The target is a HIT family protein from Oscillospiraceae: MKSAEPCMYCQEDNRLCELMLKVAKLDTSTVYLYRETSYPGRCVLAVNRHVHKLTELSEEERNGLFREVTLVAGAIISLYGPQHMNYLILGDKSPHLHVHLVPKYQDGKDWGSVFQMMPSPSKFLEDQEYSRQIALLRQELMGS

The starting binder is a nanobody, numbered sequentially along its chain: EVQLVESGGGLVQAGGSLRLSCVASGISLSNKFMAWYRQPPGNERDWVATIRRDRTYYADSVKGRFTVSRDNAKNTLYLQMNSLEPEDTATYYCWDIIRQIWGQGTLVTVSS

Here is the predicted structure of the unmutated complex.
Amino acid sequence: MKSAEPCMYCQEDNRLCELMLKVAKLDTSTVYLYRETSYPGRCVLAVNRHVHKLTELSEEERNGLFREVTLVAGAIISLYGPQHMNYLILGDKSPHLHVHLVPKYQDGKDWGSVFQMMPSPSKFLEDQEYSRQIALLRQELMGS
Amino acid sequence: EVQLVESGGGLVQAGGSLRLSCVASGISLSNKFMAWYRQPPGNERDWVATIRRDRTYYADSVKGRFTVSRDNAKNTLYLQMNSLEPEDTATYYCWDIIRQIWGQGTLVTVSS
Repeated sequence: MKSAEPCMYCQEDNRLCELMLKVAKLDTSTVYLYRETSYPGRCVLAVNRHVHKLTELSEEERNGLFREVTLVAGAIISLYGPQHMNYLILGDKSPHLHVHLVPKYQDGKDWGSVFQMMPSPSKFLEDQEYSRQIALLRQELMGS
Repeated sequence: EVQLVESGGGLVQAGGSLRLSCVASGISLSNKFMAWYRQPPGNERDWVATIRRDRTYYADSVKGRFTVSRDNAKNTLYLQMNSLEPEDTATYYCWDIIRQIWGQGTLVTVSS
């Protein structure tokens, strides 16, 4: 019975690596680039402390998280040029608190409707392209 | 219908120069996140250069020899290749990262 599997964000194990790749560790959260690329530039911010709910965050953690959400969204906007960002916090199956940052393009997938959490069919980049986009995202995050 | 068409490839002696073009139709290349890749015979595609707005980035193997640029009026991406070496022999592709569209490629052969 697998009722107590370790958290993939805490372990940063193969389950996590199959879904997303680490970009940077920030003060409050860690930024990941999502592998499935139907929404180019999609990132996930996972809070560095293992908490399940927004209500468990201190005021400092809450402010830090949303400062980092806006910082990363700005980097995504600067690099990828989406027309709008979508933001989603869930946790039913992976309760470690994390935020999806999902870029939307007027001539791209699902403009005007809810993005798909696991798009079908899935789209992926060549392996070396992930490393390149991560490097560019890091540069945008470090430039103010 | 979005299409990317590369041209300008050919046979050149080592030390020579070529300019590759990638003409887009069905989309504007203005400010787009674009890249050049190359595929040497029998090998995987390798990244060459990237352009986004006014920022450009290069693989170490081509830095200082290759220049990527864009002419928005002609909707064309360029790759200026100088001081060519036999190791630069490959099919060169342009790539629209957002729409994930490859061109058909243009062959560059550098003879020693």

All structures and binding effects described here are computed predictions, not measurements.

Does changing the binder's phenylalanine 33 to tryptophan, arginine 55 to lysine and isoleucine 98 to asparagine disrupt association with the target? The starting design has no reliable pose to show what these residues touch. Yes, predicted association suffers. The mutant cannot be placed either, so the cause is unclear.

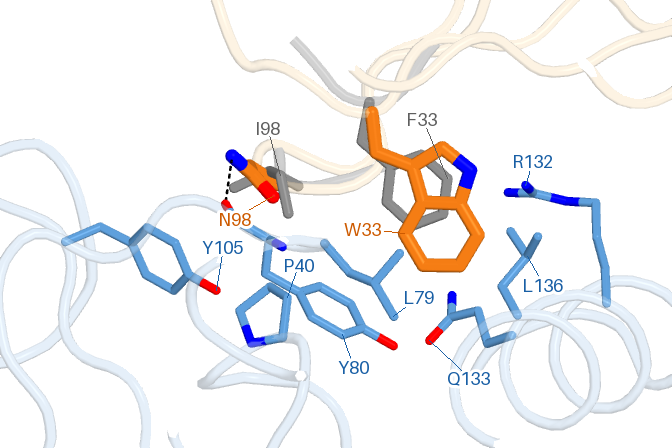
Phenylalanine 33 to tryptophan and isoleucine 98 to asparagine near target Tyr80 and Tyr105, with old side chains gray, new ones orange and target residues blue. Here and below, any dashes link polar atoms that lie close in one sampled model; the text follows the consensus of the predictions, so the two can differ.

What would you expect from threonine 50 to asparagine, arginine 52 to serine and arginine 55 to tyrosine in the same starting design? Expect weaker binding, likely. Again, there is no trustworthy pose to explain why.

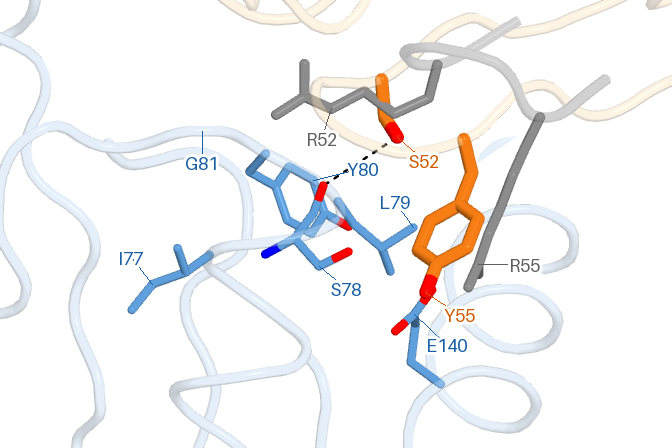
Arginine 52 to serine and arginine 55 to tyrosine near target Ser78, Leu79 and Glu140.

Would isoleucine 97 to valine, in CDR3, be a step backward? No, it is a predicted step forward, and this mutant becomes the working design. The binder now adopts a credible pose, with Val97 grazing the target's Glu129 and Gln133. Shedding a methyl group may relieve crowding against that helix.

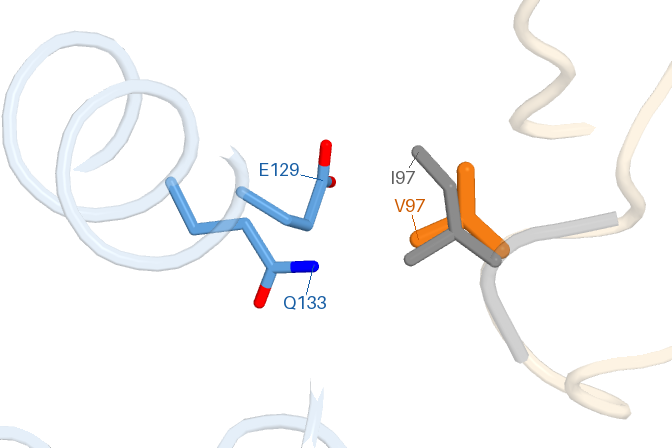
Isoleucine 97 to valine beside target Glu129 and Gln133.

Does combining phenylalanine 33 to arginine, arginine 55 to asparagine and glutamine 100 to threonine disrupt association? Phe33 rests against target Leu79, Tyr80 and Leu136, Arg55 forms a salt bridge with target Glu140, and Gln100 hydrogen-bonds to target Thr37 and touches Leu125. Yes, predicted association is badly disrupted, and the pose becomes uncertain. Each mutation could remove something useful, so none takes the blame alone.

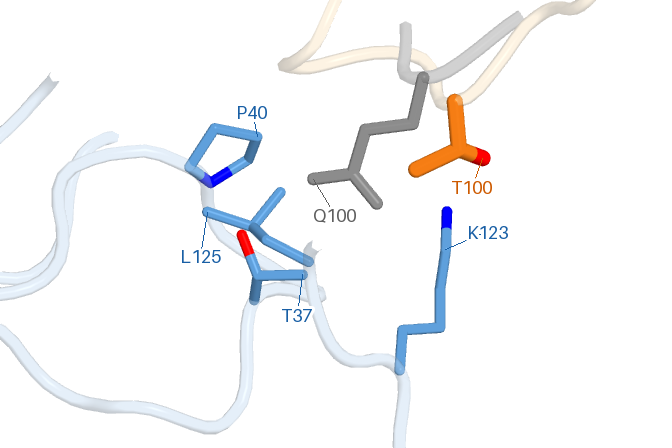
Glutamine 100 to threonine, overlaid on the earlier pose, near target Thr37 and Leu125.

What would you expect from phenylalanine 33 to aspartate, tyrosine 57 to phenylalanine and glutamine 100 to asparagine? Phe33 and Tyr57 both lean on target Leu136, while Gln100 reaches target Thr37. Expect much weaker binding. No dependable pose remains, perhaps because a charge meets a greasy patch or the shorter amide cannot reach its partner.

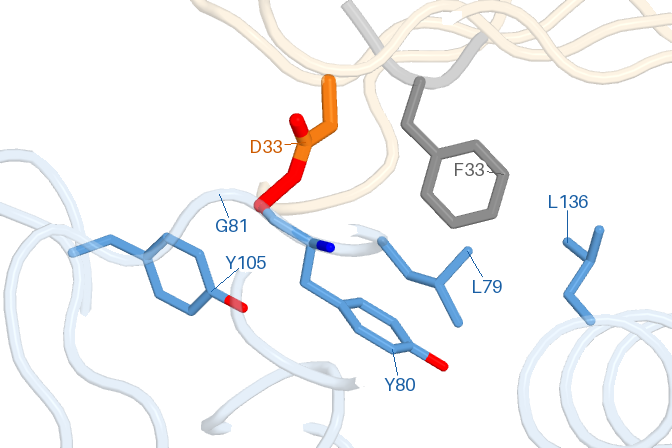
Phenylalanine 33 to aspartate near target Leu79, Tyr80 and Leu136.

Would arginine 53 to leucine, valine 97 to threonine and isoleucine 98 to threonine set the binder back? Arg53 only brushes target Ser78, Val97 skims target Glu129 and Gln133, and Ile98 lies against target Pro40, Tyr80 and Tyr105. No, predicted binding improves, and all three join the working design.

Leu53 makes no lasting contact. Thr97 hydrogen-bonds to target Arg132 and sits against Gln133, while Thr98 keeps both target tyrosines. Elsewhere, Phe33 gains contact with target Arg132, Tyr57 reaches target Gln139, and Trp95 hydrogen-bonds to target Glu129. A valine-sized side chain with a hydroxyl plausibly suits the polar surface facing position 97, though its effect is not isolated.

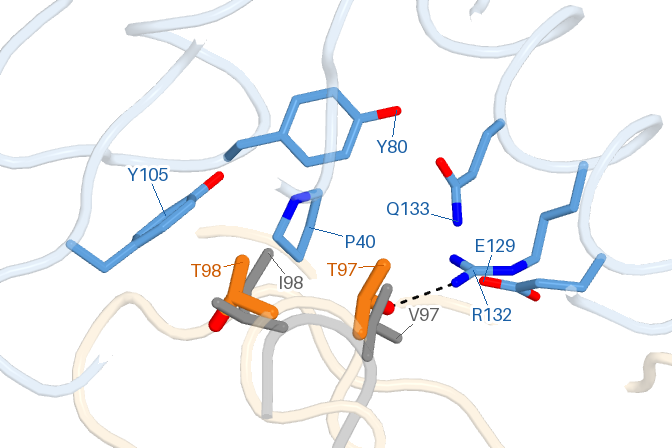
Valine 97 to threonine and isoleucine 98 to threonine near target Tyr80, Tyr105, Arg132 and Gln133.

Do threonine 50 to tryptophan, arginine 52 to serine and threonine 98 to valine disrupt association? Thr50 hydrogen-bonds to target Arg132, Arg52 bonds to the target backbone at Ser78 and Leu79, and Thr98 touches target Tyr80 and Tyr105. Yes, modelled association falls sharply.

Trp50 spreads over target Glu129, Arg132 and Leu136 without the hydrogen bond, Ser52 keeps the backbone bond only to Ser78, and Val98 merely grazes target Pro40. The binder's Asp46 and Trp95 also lose hydrogen bonds, and Phe33 loses touch with target Arg132. Added bulk seems a poor substitute for these polar links.

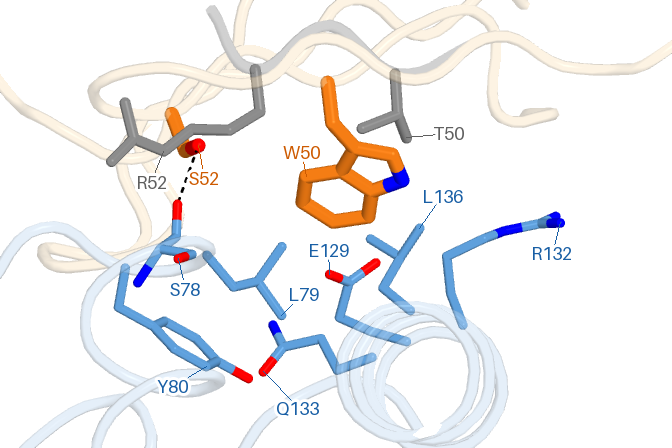
Threonine 50 to tryptophan and arginine 52 to serine near target Ser78, Leu79 and Arg132.

What should we expect from tyrosine 57 to threonine? This CDR2 ring lies on target Leu136 and Gln139. Expect far weaker binding. The mutant has no convincing pose, probably because threonine is too short to cover that stretch of helix.

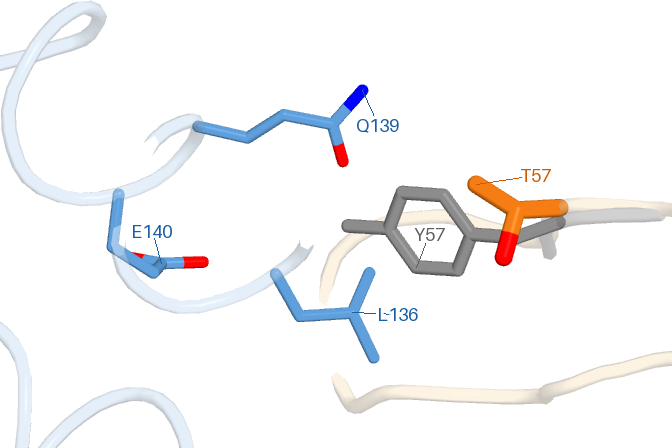
Tyrosine 57 to threonine, overlaid on the earlier pose, near target Leu136 and Gln139.

Would tryptophan 95 to valine be a step backward? Trp95, in CDR3, presses against target Leu125 and Glu129 and hydrogen-bonds to the latter. Yes, predicted binding worsens greatly, and the binder can no longer be placed reliably. Valine has neither the broad ring nor its hydrogen-bond donor, and both may matter.

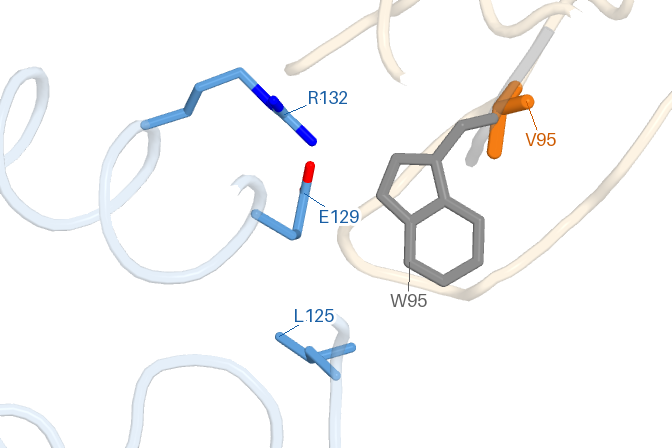
Tryptophan 95 to valine near target Leu125 and Glu129.

Does phenylalanine 33 to tryptophan, on its own, disrupt association? Phe33, in CDR1, nestles among target Leu79, Tyr80, Arg132 and Leu136. Yes, severely, according to the prediction. Trp33 keeps those neighbors and adds target Gln133, while Tyr57 loses target Gln139. The contacts hardly explain so large a drop, though the bigger ring may strain the fit.

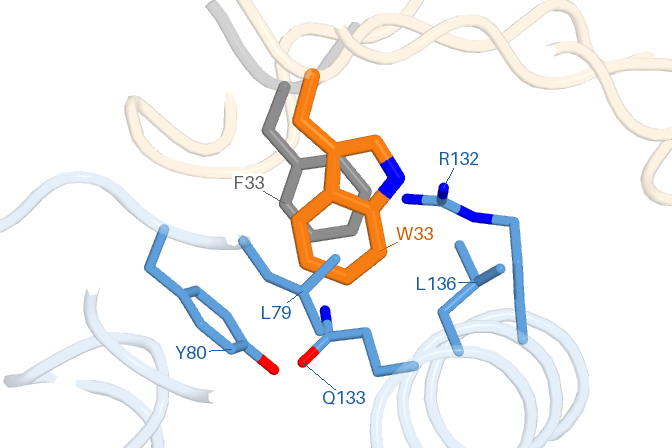
Phenylalanine 33 to tryptophan among target Leu79, Tyr80, Arg132, Gln133 and Leu136.

What would you expect from phenylalanine 33 to aspartate, tyrosine 57 to arginine and threonine 97 to isoleucine? The two rings share target Leu136, and Thr97 bonds to target Arg132. Expect a steep loss of binding. No clear pose survives. Charges replacing the rings could be responsible, as could the return of isoleucine.

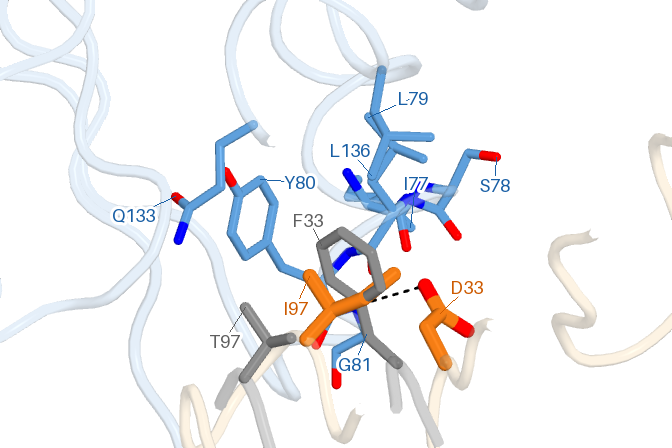
Phenylalanine 33 to aspartate and threonine 97 to isoleucine near target Leu79, Tyr80, Gln133 and Leu136.

Would alanine 35 to valine be a setback? The small CDR1 side chain sits against target Arg132. Yes, predicted binding is much worse. The pose becomes unreliable, suggesting there is no room for two more methyl groups.

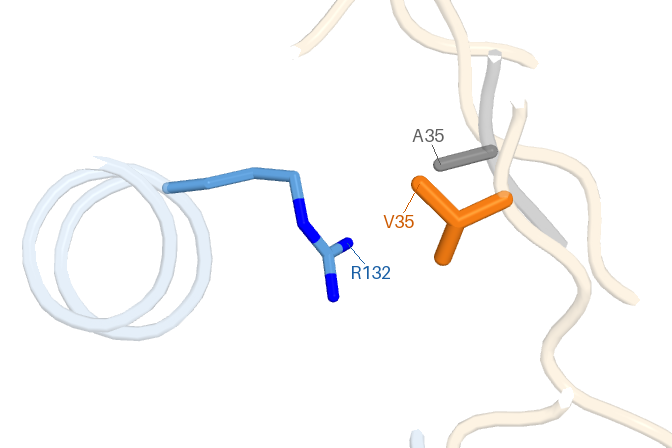
Alanine 35 to valine beside target Arg132.

Does threonine 98 to asparagine disrupt association? Thr98 rests on target Tyr80 and Tyr105. No, predicted association is about the same, and the working design keeps threonine. Asn98 trades that packing for a hydrogen bond to the Tyr80 backbone, while binder Arg55 and Tyr57 gain bonds to the target's Ser78 backbone and Glu140, respectively. Gains and losses may cancel.

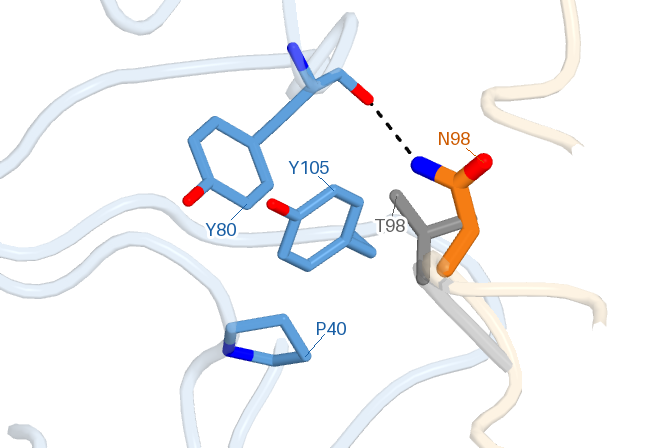
Threonine 98 to asparagine near target Pro40, Tyr80 and Tyr105.

What would you expect from glutamine 100 to leucine? Gln100 hydrogen-bonds to both the backbone and side chain of target Thr37 and touches Pro40. Expect binding to weaken greatly. The mutant lacks a dependable pose, likely because leucine, though similar in size, cannot make those bonds.

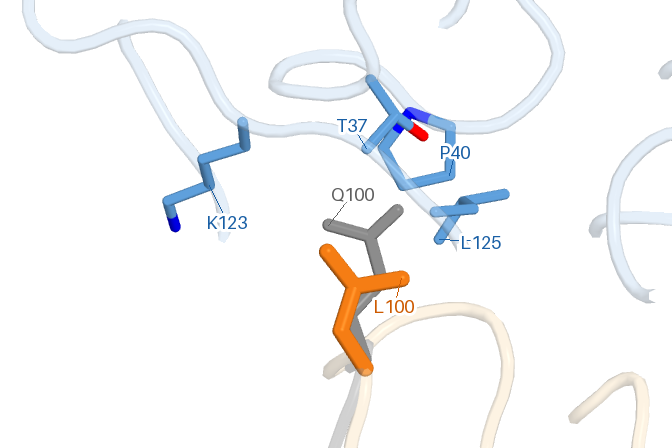
Glutamine 100 to leucine near target Thr37 and Pro40.

Would threonine 56 to lysine be a step backward? Thr56, in CDR2, has no consistent contact with the target. No, it is a predicted advance, and the working design adopts it. Lys56 finds no regular partner either, but neighboring Arg55 gains a hydrogen bond to the target's Ser78 backbone. The benefit may be indirect, through how the loop sits.

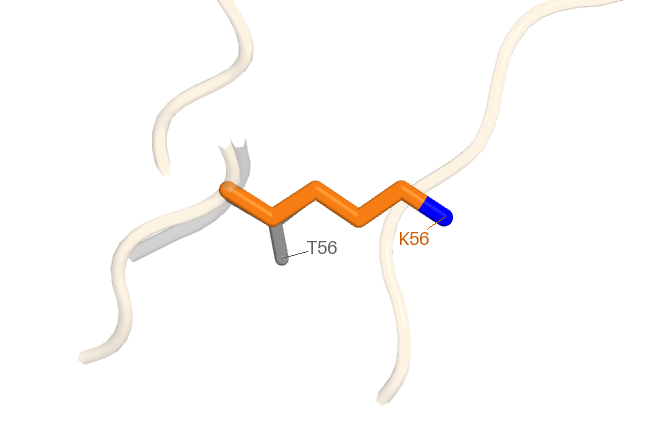
Threonine 56 to lysine, with no target residue close enough to draw.

Does arginine 99 to glycine disrupt association? Arg99, in CDR3, lies against target Asp107 and forms a salt bridge with it. No, predicted association is promoted, and the mutation is kept. Gly99 makes no persistent contact, and binder Tyr37 loses touch with target Arg132, so the contacts do not explain the gain. Glycine might let the loop turn more comfortably.

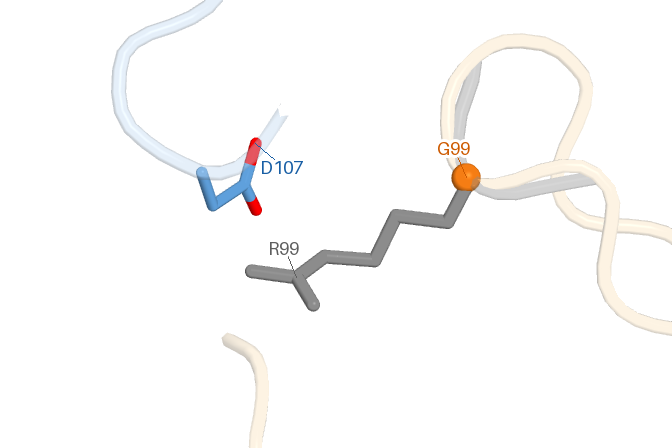
Arginine 99 to glycine beside target Asp107.

The best design carries Leu53, Lys56, Thr97, Thr98 and Gly99, has a confidently modelled interface, and is predicted to bind far better than the start: EVQLVESGGGLVQAGGSLRLSCVASGISLSNKFMAWYRQPPGNERDWVATIRLDRKYYADSVKGRFTVSRDNAKNTLYLQMNSLEPEDTATYYCWDTTGQIWGQGTLVTVSS

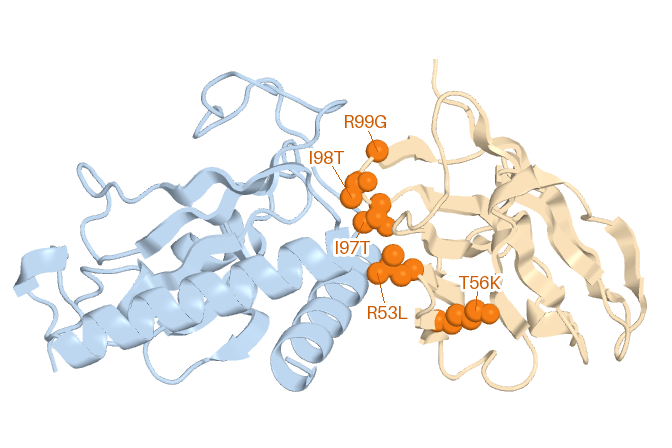
The final complex, with the target pale blue, the binder pale orange and side chains that differ from the start as orange spheres.

So what does this target want? The predictions favor well-fitted rings on the binder: phenylalanine at 33 against target Leu79, Tyr80 and Leu136, tyrosine at 57 over target Leu136 and Gln139, and tryptophan at 95 on target Leu125 and Glu129. Around target Arg132 they favor small side chains, with alanine at 35 and hydrogen-bonding threonines at 50 and 97.

Longer polar side chains complete the modelled interface. Gln100 holds target Thr37, Arg52 bonds to the target backbone from Ile77 to Leu79, and Arg55 reaches target Ser78 and Glu140. The binder's framework residues Tyr37, Arg45, Asp46 and Trp47 engage the target between Glu126 and Arg132, though no mutant tests them.

Binder position 98 accepts threonine or asparagine, and the predictions prefer lysine at 56 and glycine at 99 even without direct contacts. They argue against extra bulk at 33 or 35, and probably at 50 or 97, against small replacements for the rings at 57 and 95, and against swapping the amide at 100 for a greasy side chain.